The target is a LytTR family DNA-binding domain-containing protein from Gammaproteobacteria: MVLVDVDDIVWIKASGNTVRLHLADRVHEVRETMSALAARLDPRHFARVHRSAIINVRRVKDIHPWFNGYHVVTMDTGQQLRMSRYQHEAFLKLATLRRED
The starting binder is an antibody Fv, with its heavy chain (HC) and light chain (LC) each numbered straight through from the first residue: VH: QVQLVQSGAEVKKPGASVKVSCKASGYTFTSHRMHWVRQAPGQGLEWMGTIYPYNGNTNYAQKFQGRVSMTRDTSTSTVYMELSSLRYEDTAVYYCAREKHFLRFGPTISDIRIIAYWGQGTLVTVSS VL: QSVLTQPASVSGSPGQSITISCTGTSSDVVGYGSLSWYQQHPGKAPKLMIYEFSQRASGVSSRFSGSKSGNTASLTISGLQAEDEADYYCFSETGSGYRVFGGGTKLTVL

This is the structural model for those sequences.
């Protein structure tokens, strides 16, 4: 049994038949699906930016354009992830919702 | 550093209403539910309800349905609890308290939500 | 009446261990859900001590421990000290969304 503080999750990555919950200084690996996790996380605070990756929107430091319509997301821990044009559009919808708060 | 600062003490007459404020800082205000809990003199803690500041959704204990209203102002990061038709037995200290959310991974995933951070309390006295 | 039953008072001498119980009316309150313990000194806001039956909150002394057996959760304070004199409350949230405090237990340190 693993207990994880949602505020401490930086990002989540699929790994075979498990998912890895990346925190600032540790990783929890659990036997779950990305879809099961996405269903339990607040979609305004966690965005699925890839079929194998979810990020905590509140822990995004910045986003920079990349060639071929990709973007690079830098998390406040320094972790970088790439987003396609379509994934970036999904993130922008979440950023718009954050701004309205 | 999570901090919840509540409005000052109030004295009200029976039949009046009171509105207590709770200003939050040190976290993303819209990300966490806020609970209200009261405590009459010499008595135990009594859960009144919650508000989710993101969308304003509320969940009230049955005892307070029809008399309590919880609202928020996202521009000032403030939650309000209003209690109407006050009676002498509503004399109490009223606390706001922020929820903390965990995921528990066992045979199934569970959401664990606890009351973790408390305001200093607001005394409301109902007196003639 | 609260669905979480605590003794009204318990007492102990410095250095001793004491246990405060919190018993639910059915497994859907204590045996099913999650339970936390709060300490409250006179005139102060409650402080979270234990959550998820046995998890110690940040900064809480290891003298405080929590456990569960059937429909009863227990808070144990070892090495009792004068500052432990306070009121203690259990609190539960079940899968049905039920939220309730126990009636509270006054701990006196003799």
């Amino acid at each position: 049994m693993v207990l994880v503080d949602v505020d401490d999750i930086v990002w989540i990555k699929a790994s075979g038949n498990t998912v890895r919950l990346h925190l600032a200084d540790r990783v929890h690996e659990v036997r779950e699906t990305m879809s099961a996790l996405a269903a339990r996380l607040d979609p305004r605070h966690f965005a699925r930016v890839h079929r194998s990756a979810i990020i905590n929107v509140r822990r995004v430091k910045d986003i920079h354009p990349w060639f071929n319509g990709y973007h690079v997301v830098t998390m406040d821990t320094g972790q970088q992830l790439r987003m396609s044009r379509y994934q970036h559009e999904a993130f922008l919808k979440l950023a718009t919702l954050r701004r309205e708060d | 550093q999570v901090q919840l600062v509540q409005s000052g003490a109030e004295v009200k007459k029976p039949g009046a209403s009171v509105k207590v404020s709770c200003k939050a800082s040190g976290y993303t205000f819209t990300s966490h539910r806020m609970h209200w809990v009261r405590q009459a003199p010499g008595q135990g803690l009594e859960w009144m309800g919650t508000i989710y500041p993101y969308n304003g959704n509320t969940n009230y204990a049955q005892k307070f349905q029809g008399r309590v209203s919880m609202t928020r102002d996202t521009s000032t990061s403030t939650v309000y609890m209003e209690l109407s038709s006050l009676r002498y037995e509503d004399t109490a200290v009223y606390y706001c308290a922020r929820e903390k959310h965990f995921l528990r991974f066992g045979p199934t995933i569970s959401d664990i939500r606890i009351i973790a951070y408390w305001g200093q309390g607001t005394l409301v006295t109902v007196s003639s | 009446q609260s669905v979480l039953t605590q003794p009204a008072s318990v007492s102990g001498s410095p250095g001793q261990s004491i246990t405060i119980s919190c018993t639910g009316t059915s497994s859907d309150v204590v045996g099913y859900g999650s339970l936390s313990w709060y300490q409250q000194h006179p005139g102060k806001a409650p402080k979270l001590m234990i959550y998820e039956f046995s998890q110690r909150a940040s900064g809480v002394s290891s003298r405080f421990s929590g456990s569960k057996s059937g429909n009863t959760a227990s808070l144990t304070i070892s090495g009792l000290q004068a500052e432990d004199e306070a009121d203690y409350y259990c609190f539960s949230e079940t899968g049905s969304g039920y939220r309730v405090f126990g009636g509270g237990t006054k701990l006196t340190v003799l």
Every structure and every outcome here is computed, with binding effects judged from predicted complexes and not from any laboratory measurement.

The starting antibody is the first working design. In its third heavy-chain loop, HC L103 pairs backbone to backbone with the target's V4 and rests its greasy side chain against the target's V6. What does the swap L103T do?

The mutant ranks far worse, so the working design is unchanged. The modelling finds no pose for T103 that it can trust, so there are no new contacts to read. A likely reason is that threonine is smaller and more polar than leucine, a weaker partner for a greasy surface.

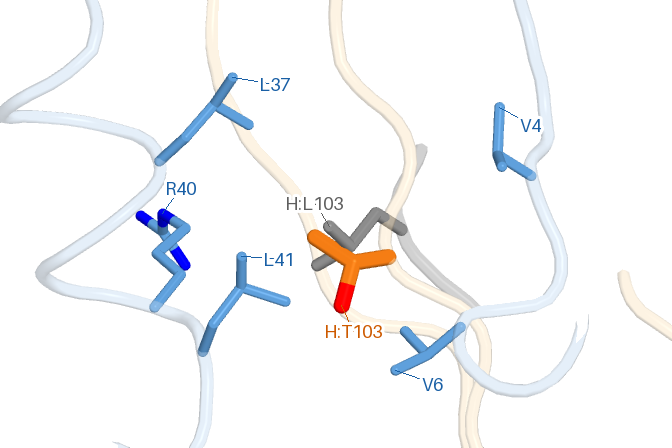
Close-up of HC L103T laid onto the earlier design's pose, with the old side chain in gray, the new one in orange and the target's V4, V6, L37, R40 and L41 in blue. Dashes in these pictures mark polar contacts in a single prediction; the text follows the consensus of the predictions, so the two can differ.

Two positions earlier, HC H101 makes a backbone-to-backbone hydrogen bond with the target's V6 and also lies against that residue. How does the mutant H101M compare with the working design?

It ranks worse, and the working design stays as it was. Yet M101 keeps both the backbone pairing and the side-chain contact with V6. The listed contacts therefore don't explain the drop.

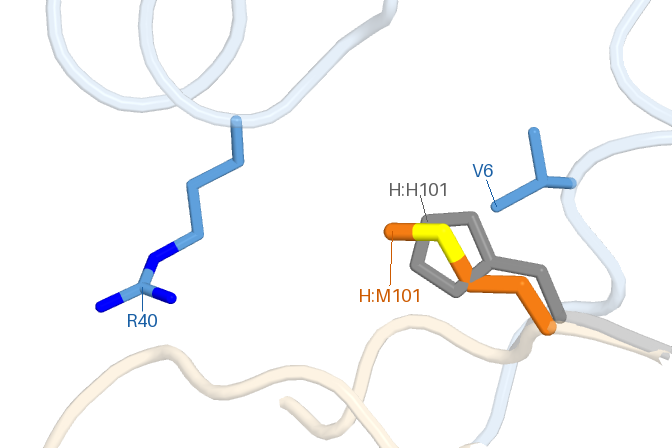
Close-up of HC H101M beside the target's V6 and R40.

Next come two swaps together, K100W and I112V, both in the heavy chain. K100 forms a salt bridge with the target's D5, while I112 only grazes the target's L3. What is the combined effect?

The pair is predicted to be tolerated: the mutant ranks about level with the working design, which is kept. W100 replaces the salt bridge with a hydrogen bond to D5, and V112 has no lasting contact. The whole pose also shifts. HC R98 loses its salt bridge with the target's D7, and HC Y52 and Y54 move onto the target's R58, giving up D42 and R44. With so much moving at once, the result can't be assigned to either swap.

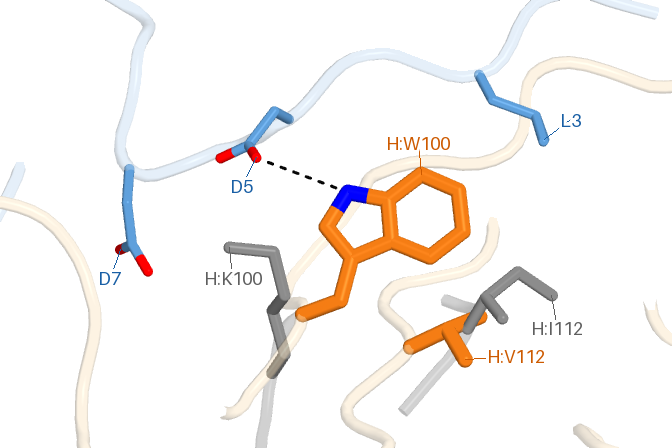
Close-up of HC K100W and I112V, with the target's L3, D5 and D7.

In the second heavy-chain loop of the working design, Y52 hydrogen-bonds to the target's D42. What follows from the swap Y52E?

This mutant ranks better and becomes the working design, so E52 is carried forward. Oddly, E52 has no steady contact of its own, and the bond to D42 is gone. One possible reason is charge: the target's R44 lies in this area, and a negative side chain may suit a positively charged neighbor even without touching it. That remains a guess, since no direct contact supports it.

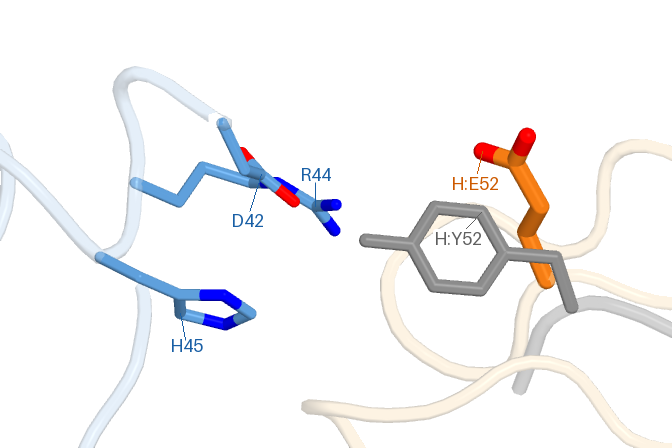
Close-up of HC Y52E, with the target's D42, R44 and H45.

Now two more heavy-chain swaps are made together: Y54R and R104Y. Y54 lies against the target's R44, and R104 covers the target's M1 and L3. Where does this mutant rank?

Far worse, and the working design holds. R54 gains a salt bridge with the target's D42, but it also sits close to R44, where two positive charges would be expected to repel. Y104 still covers M1 and L3, and its backbone hydrogen-bonds to the target's R40. Meanwhile HC I109 loses its own backbone bond to R40 and its contact with the target's E32. The clash of charges at R44 may contribute, but the two swaps were never separated.

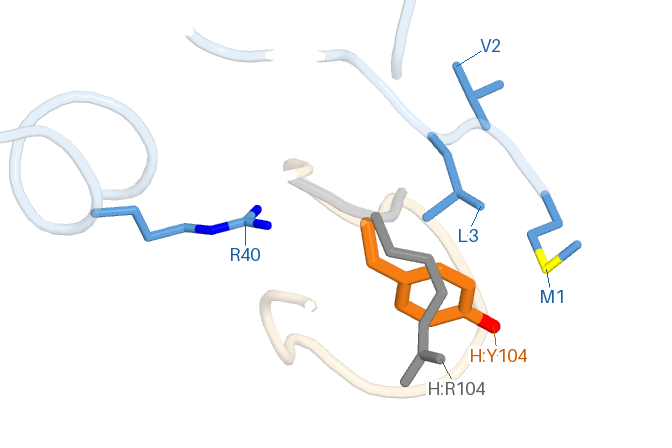
Close-up of HC R104Y, with the target's M1, V2, L3 and R40.

HC F105 fills a largely greasy patch made by the target's V2, V4, L21, V30 and L37, with E32 at its side, and its backbone pairs with V2. On the other chain, LC Q55 rests on the target's L3. What happens with F105D and LC Q55T together?

The combination is predicted to be strongly damaging, and the working design is retained. D105 keeps the backbone pairing with V2 and gains a hydrogen bond to the target's H28, but of the patch its side chain still meets only V30. LC T55 has little more than a glancing contact with L3. The likely reason is that a small, charged side chain is a poor replacement for a large aromatic one among greasy residues, though LC Q55T could also have played a part.

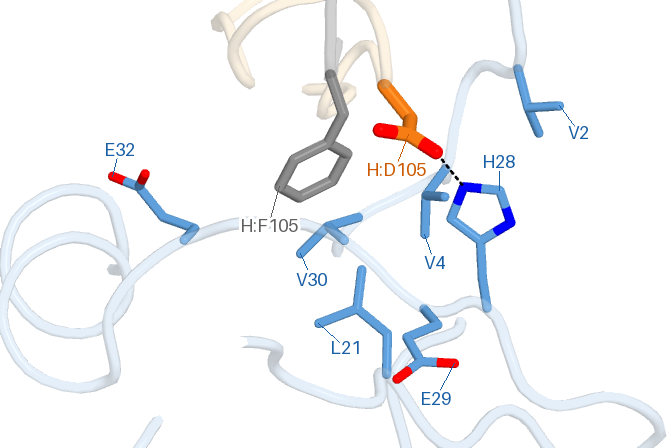
Close-up of HC F105D, with the target's V2, V4, L21, H28, E29, V30 and E32.

The swap L103T now returns on a working design that carries E52. HC L103 still pairs with the target's V4 through its backbone and leans on V6. Does the new background change the result?

It does not: the mutant again ranks far worse, and the working design stays. Once more T103 has no trustworthy pose. The earlier inference still fits, that threonine offers too little greasy surface here.

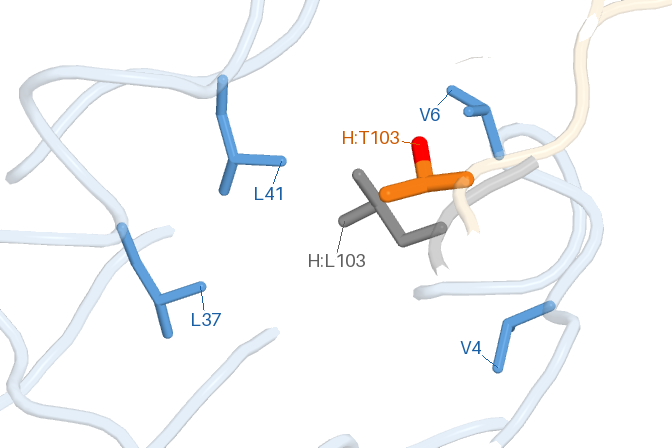
Close-up of HC L103T in the later background, with the target's V4, V6, L37 and L41.

Consider S31R and S110Y, both in the heavy chain. S31 hydrogen-bonds to the target's H45 and sits against it; S110 makes only slight contact with the target's R40. How does the double mutant fare?

It is predicted to bind worse, so neither swap is kept. R31 reaches new partners, forming salt bridges with the target's D7 and D76 and a backbone hydrogen bond to R58, but it also comes near the positively charged R59. Y110 touches R40 as lightly as the serine did. Elsewhere, HC K100 loses its salt bridge with the target's D5. New salt bridges evidently don't guarantee a better rank, and the loss at D5 may be part of the cost.

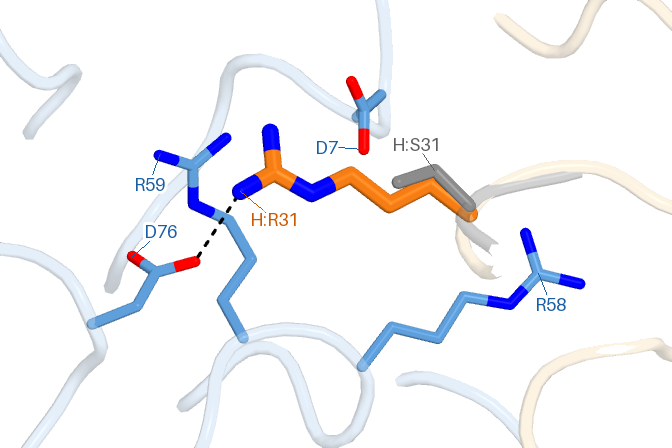
Close-up of HC S31R with the old binder laid onto the new pose, with the target's D7, R58, R59 and D76.

LC E52 lies against the target's L3 at the edge of the interface. What does the swap to the shorter acid, LC E52D, change?

Very little: it is predicted to be tolerated, ranking about the same, and the working design is not replaced. D52 now just brushes L3. The charge is the same and only the length differs, so this contact probably contributes little.

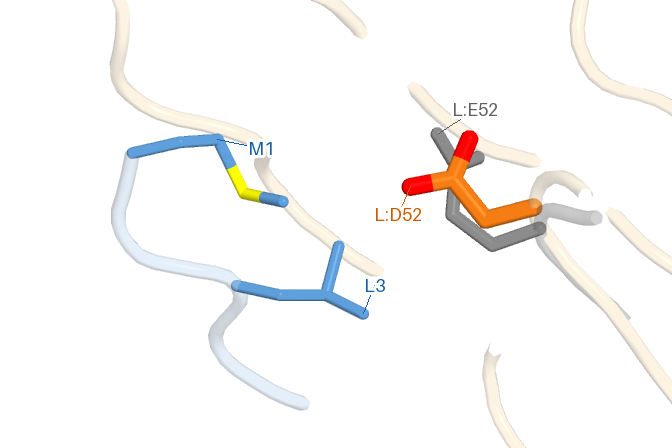
Close-up of LC E52D, with the target's M1 and L3.

Two heavy-chain swaps come next, F105P and D111V. F105 occupies the greasy patch described earlier, and D111 forms a salt bridge with the target's R40. What is the outcome when both change?

The mutant ranks far worse and is set aside. Neither P105 nor V111 is placed with confidence, so no new contacts can be described. Proline lacks the aromatic bulk of phenylalanine, and valine has no charge to offer R40. Either loss could matter, and this mutant can't divide the blame.

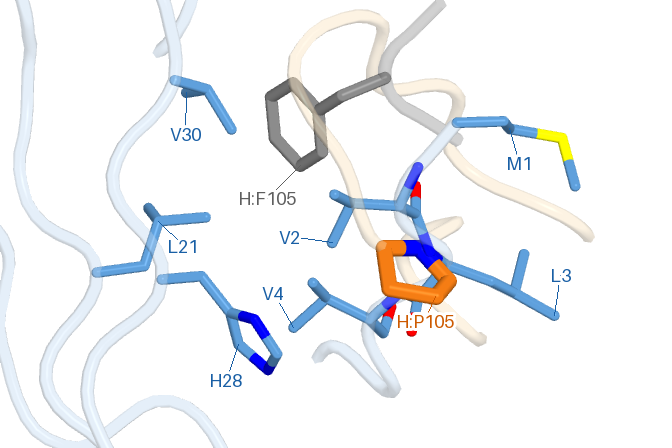
Close-up of HC F105P laid onto the earlier design's pose, with the target's M1, V2, L3, V4, L21, H28 and V30.

Back at HC L103, with its backbone pairing to the target's V4 and its side chain on V6, the swap is now L103I. How does isoleucine do?

It ranks about the same as leucine, so the working design is kept. I103 preserves both contacts. Isoleucine is as large and as greasy as leucine, which probably explains why it is tolerated where threonine was not.

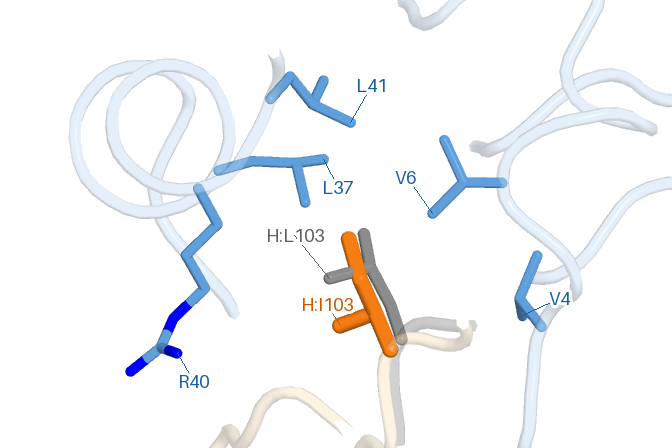
Close-up of HC L103I, with the target's V4, V6, L37, R40 and L41.

The heavy-chain swaps Y27S and I109G are made together. Y27 has no steady contact with the target, whereas I109 lies on the target's E32 and R40 and its backbone hydrogen-bonds to R40. What does the pair do?

The pair is predicted to be advantageous, and the mutant becomes the working design, carrying S27 and G109 alongside E52. S27 lightly touches the target's D7 and R58, while G109 touches nothing steadily. Around them, HC T28 gains contact with the target's H45, S31 gains a hydrogen bond to D42, and K100 settles against D5. Those gains may outweigh what I109 gave up, but the data don't show which swap is responsible.

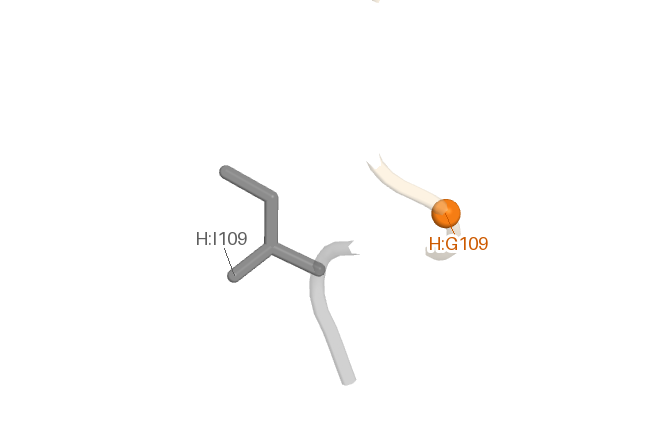
Close-up of HC I109G with the old binder laid onto the new pose, where no target residue is close enough to be drawn.

HC Y117, near the end of the third loop, makes only slight contact with the target's D5. What does the swap Y117S bring?

The mutant ranks worse, and the working design stands. S117 has no lasting contact, and the neighborhood rearranges: HC K100 trades its packing on D5 for a salt bridge with the target's D7, HC S31 loses its bond to D42, and LC Y51 comes away from L3. Serine is much smaller than tyrosine, so the lost bulk may be what unsettles these neighbors.

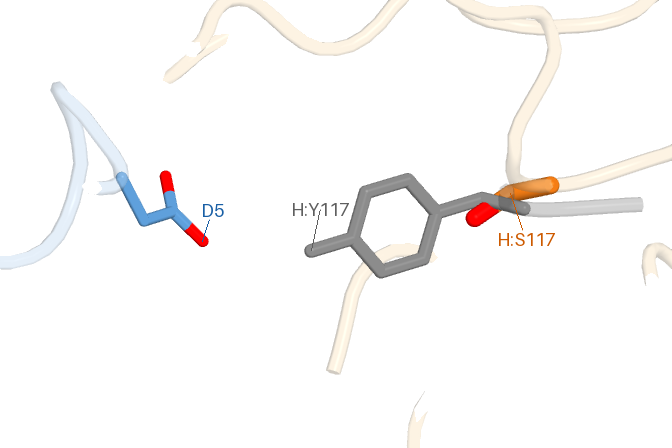
Close-up of HC Y117S beside the target's D5.

The next mutant joins S27W to S31R, both in the first heavy-chain loop. S27 lightly touches the target's D7 and R58; S31 hydrogen-bonds to D42 and H45 and sits against D42. What is the result?

This mutant is predicted to bind worse, leaving the working design as it was. W27 finds no steady contact despite its size. R31 keeps H45 but loses D42, HC T28 leaves R58, and LC Y51 leaves L3. The larger side chains probably fit less well here than the two serines, though their effects can't be separated.

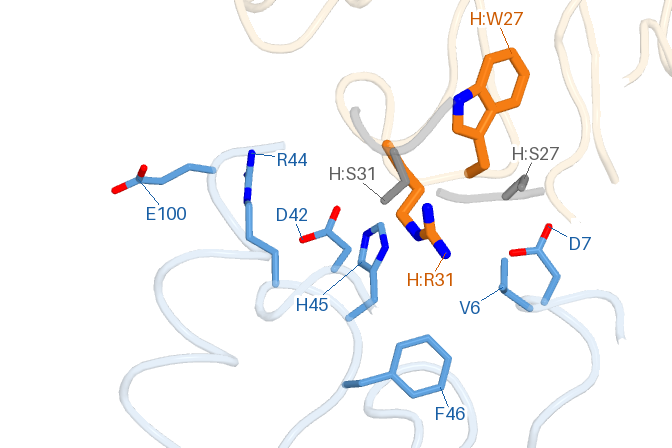
Close-up of HC S31R and S27W, with the target's V6, D7, D42, R44, H45, F46 and E100.

HC D111 holds the target's R40 in a salt bridge. What does reversing the charge, with D111R, do?

It is predicted to be severely damaging: the mutant ranks far worse and the working design remains. R111 has no steady contact. The backbone of HC S110 picks up a hydrogen bond to R40, but HC L103 loses its contacts with R40 and L41. The simplest inference is that two positive charges repel where opposite charges had attracted.

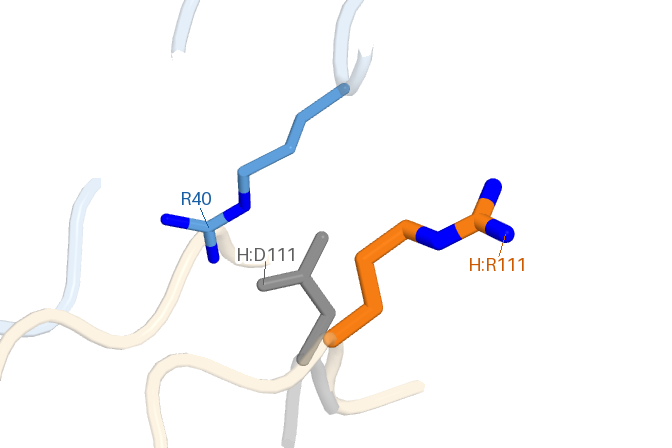
Close-up of HC D111R beside the target's R40.

The best design overall is therefore the one carrying Y27S, Y52E and I109G in the heavy chain, with the light chain unchanged. It ranks better than the starting antibody, and its predicted interface is a confident one: VH: QVQLVQSGAEVKKPGASVKVSCKASGSTFTSHRMHWVRQAPGQGLEWMGTIEPYNGNTNYAQKFQGRVSMTRDTSTSTVYMELSSLRYEDTAVYYCAREKHFLRFGPTGSDIRIIAYWGQGTLVTVSS VL: QSVLTQPASVSGSPGQSITISCTGTSSDVVGYGSLSWYQQHPGKAPKLMIYEFSQRASGVSSRFSGSKSGNTASLTISGLQAEDEADYYCFSETGSGYRVFGGGTKLTVL

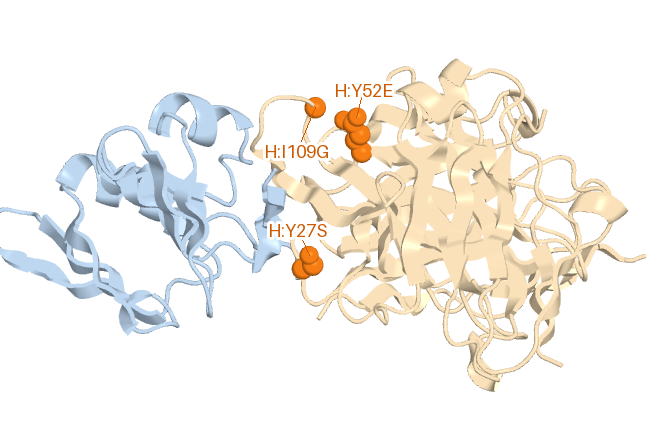
The whole final complex, with the target in pale blue, the binder in pale orange and the side chains that differ from the start shown as orange spheres.

What, then, do the predictions favor against this target? Above all, a third heavy-chain loop that pairs with the target's edge and fills its greasy surface. Position 103 wants a large greasy side chain: leucine and isoleucine serve equally, and threonine fails twice. Position 105 appears to want a large aromatic one, though both replacements were tested alongside other swaps. Position 111 wants a negative charge facing the target's R40, and a positive one there should be avoided. Histidine at 101 and tyrosine at 117 are better kept than changed to methionine and serine, respectively.

Around the target's acidic D5 and D7, HC K100 and R98 supply matching positive charge, although tryptophan at 100 was tolerated in company with I112V. At position 31, small, polar serine is favored over arginine, which ranked worse in both combinations that included it. Glutamate at 52 helps without a visible contact, and serine at 27 with glycine at 109 helps as a pair. Arginine at 54, close to the target's R44, looks risky, but it was tested only with R104Y. The light chain plays a smaller part at the target's L3, where shortening LC E52 made little difference.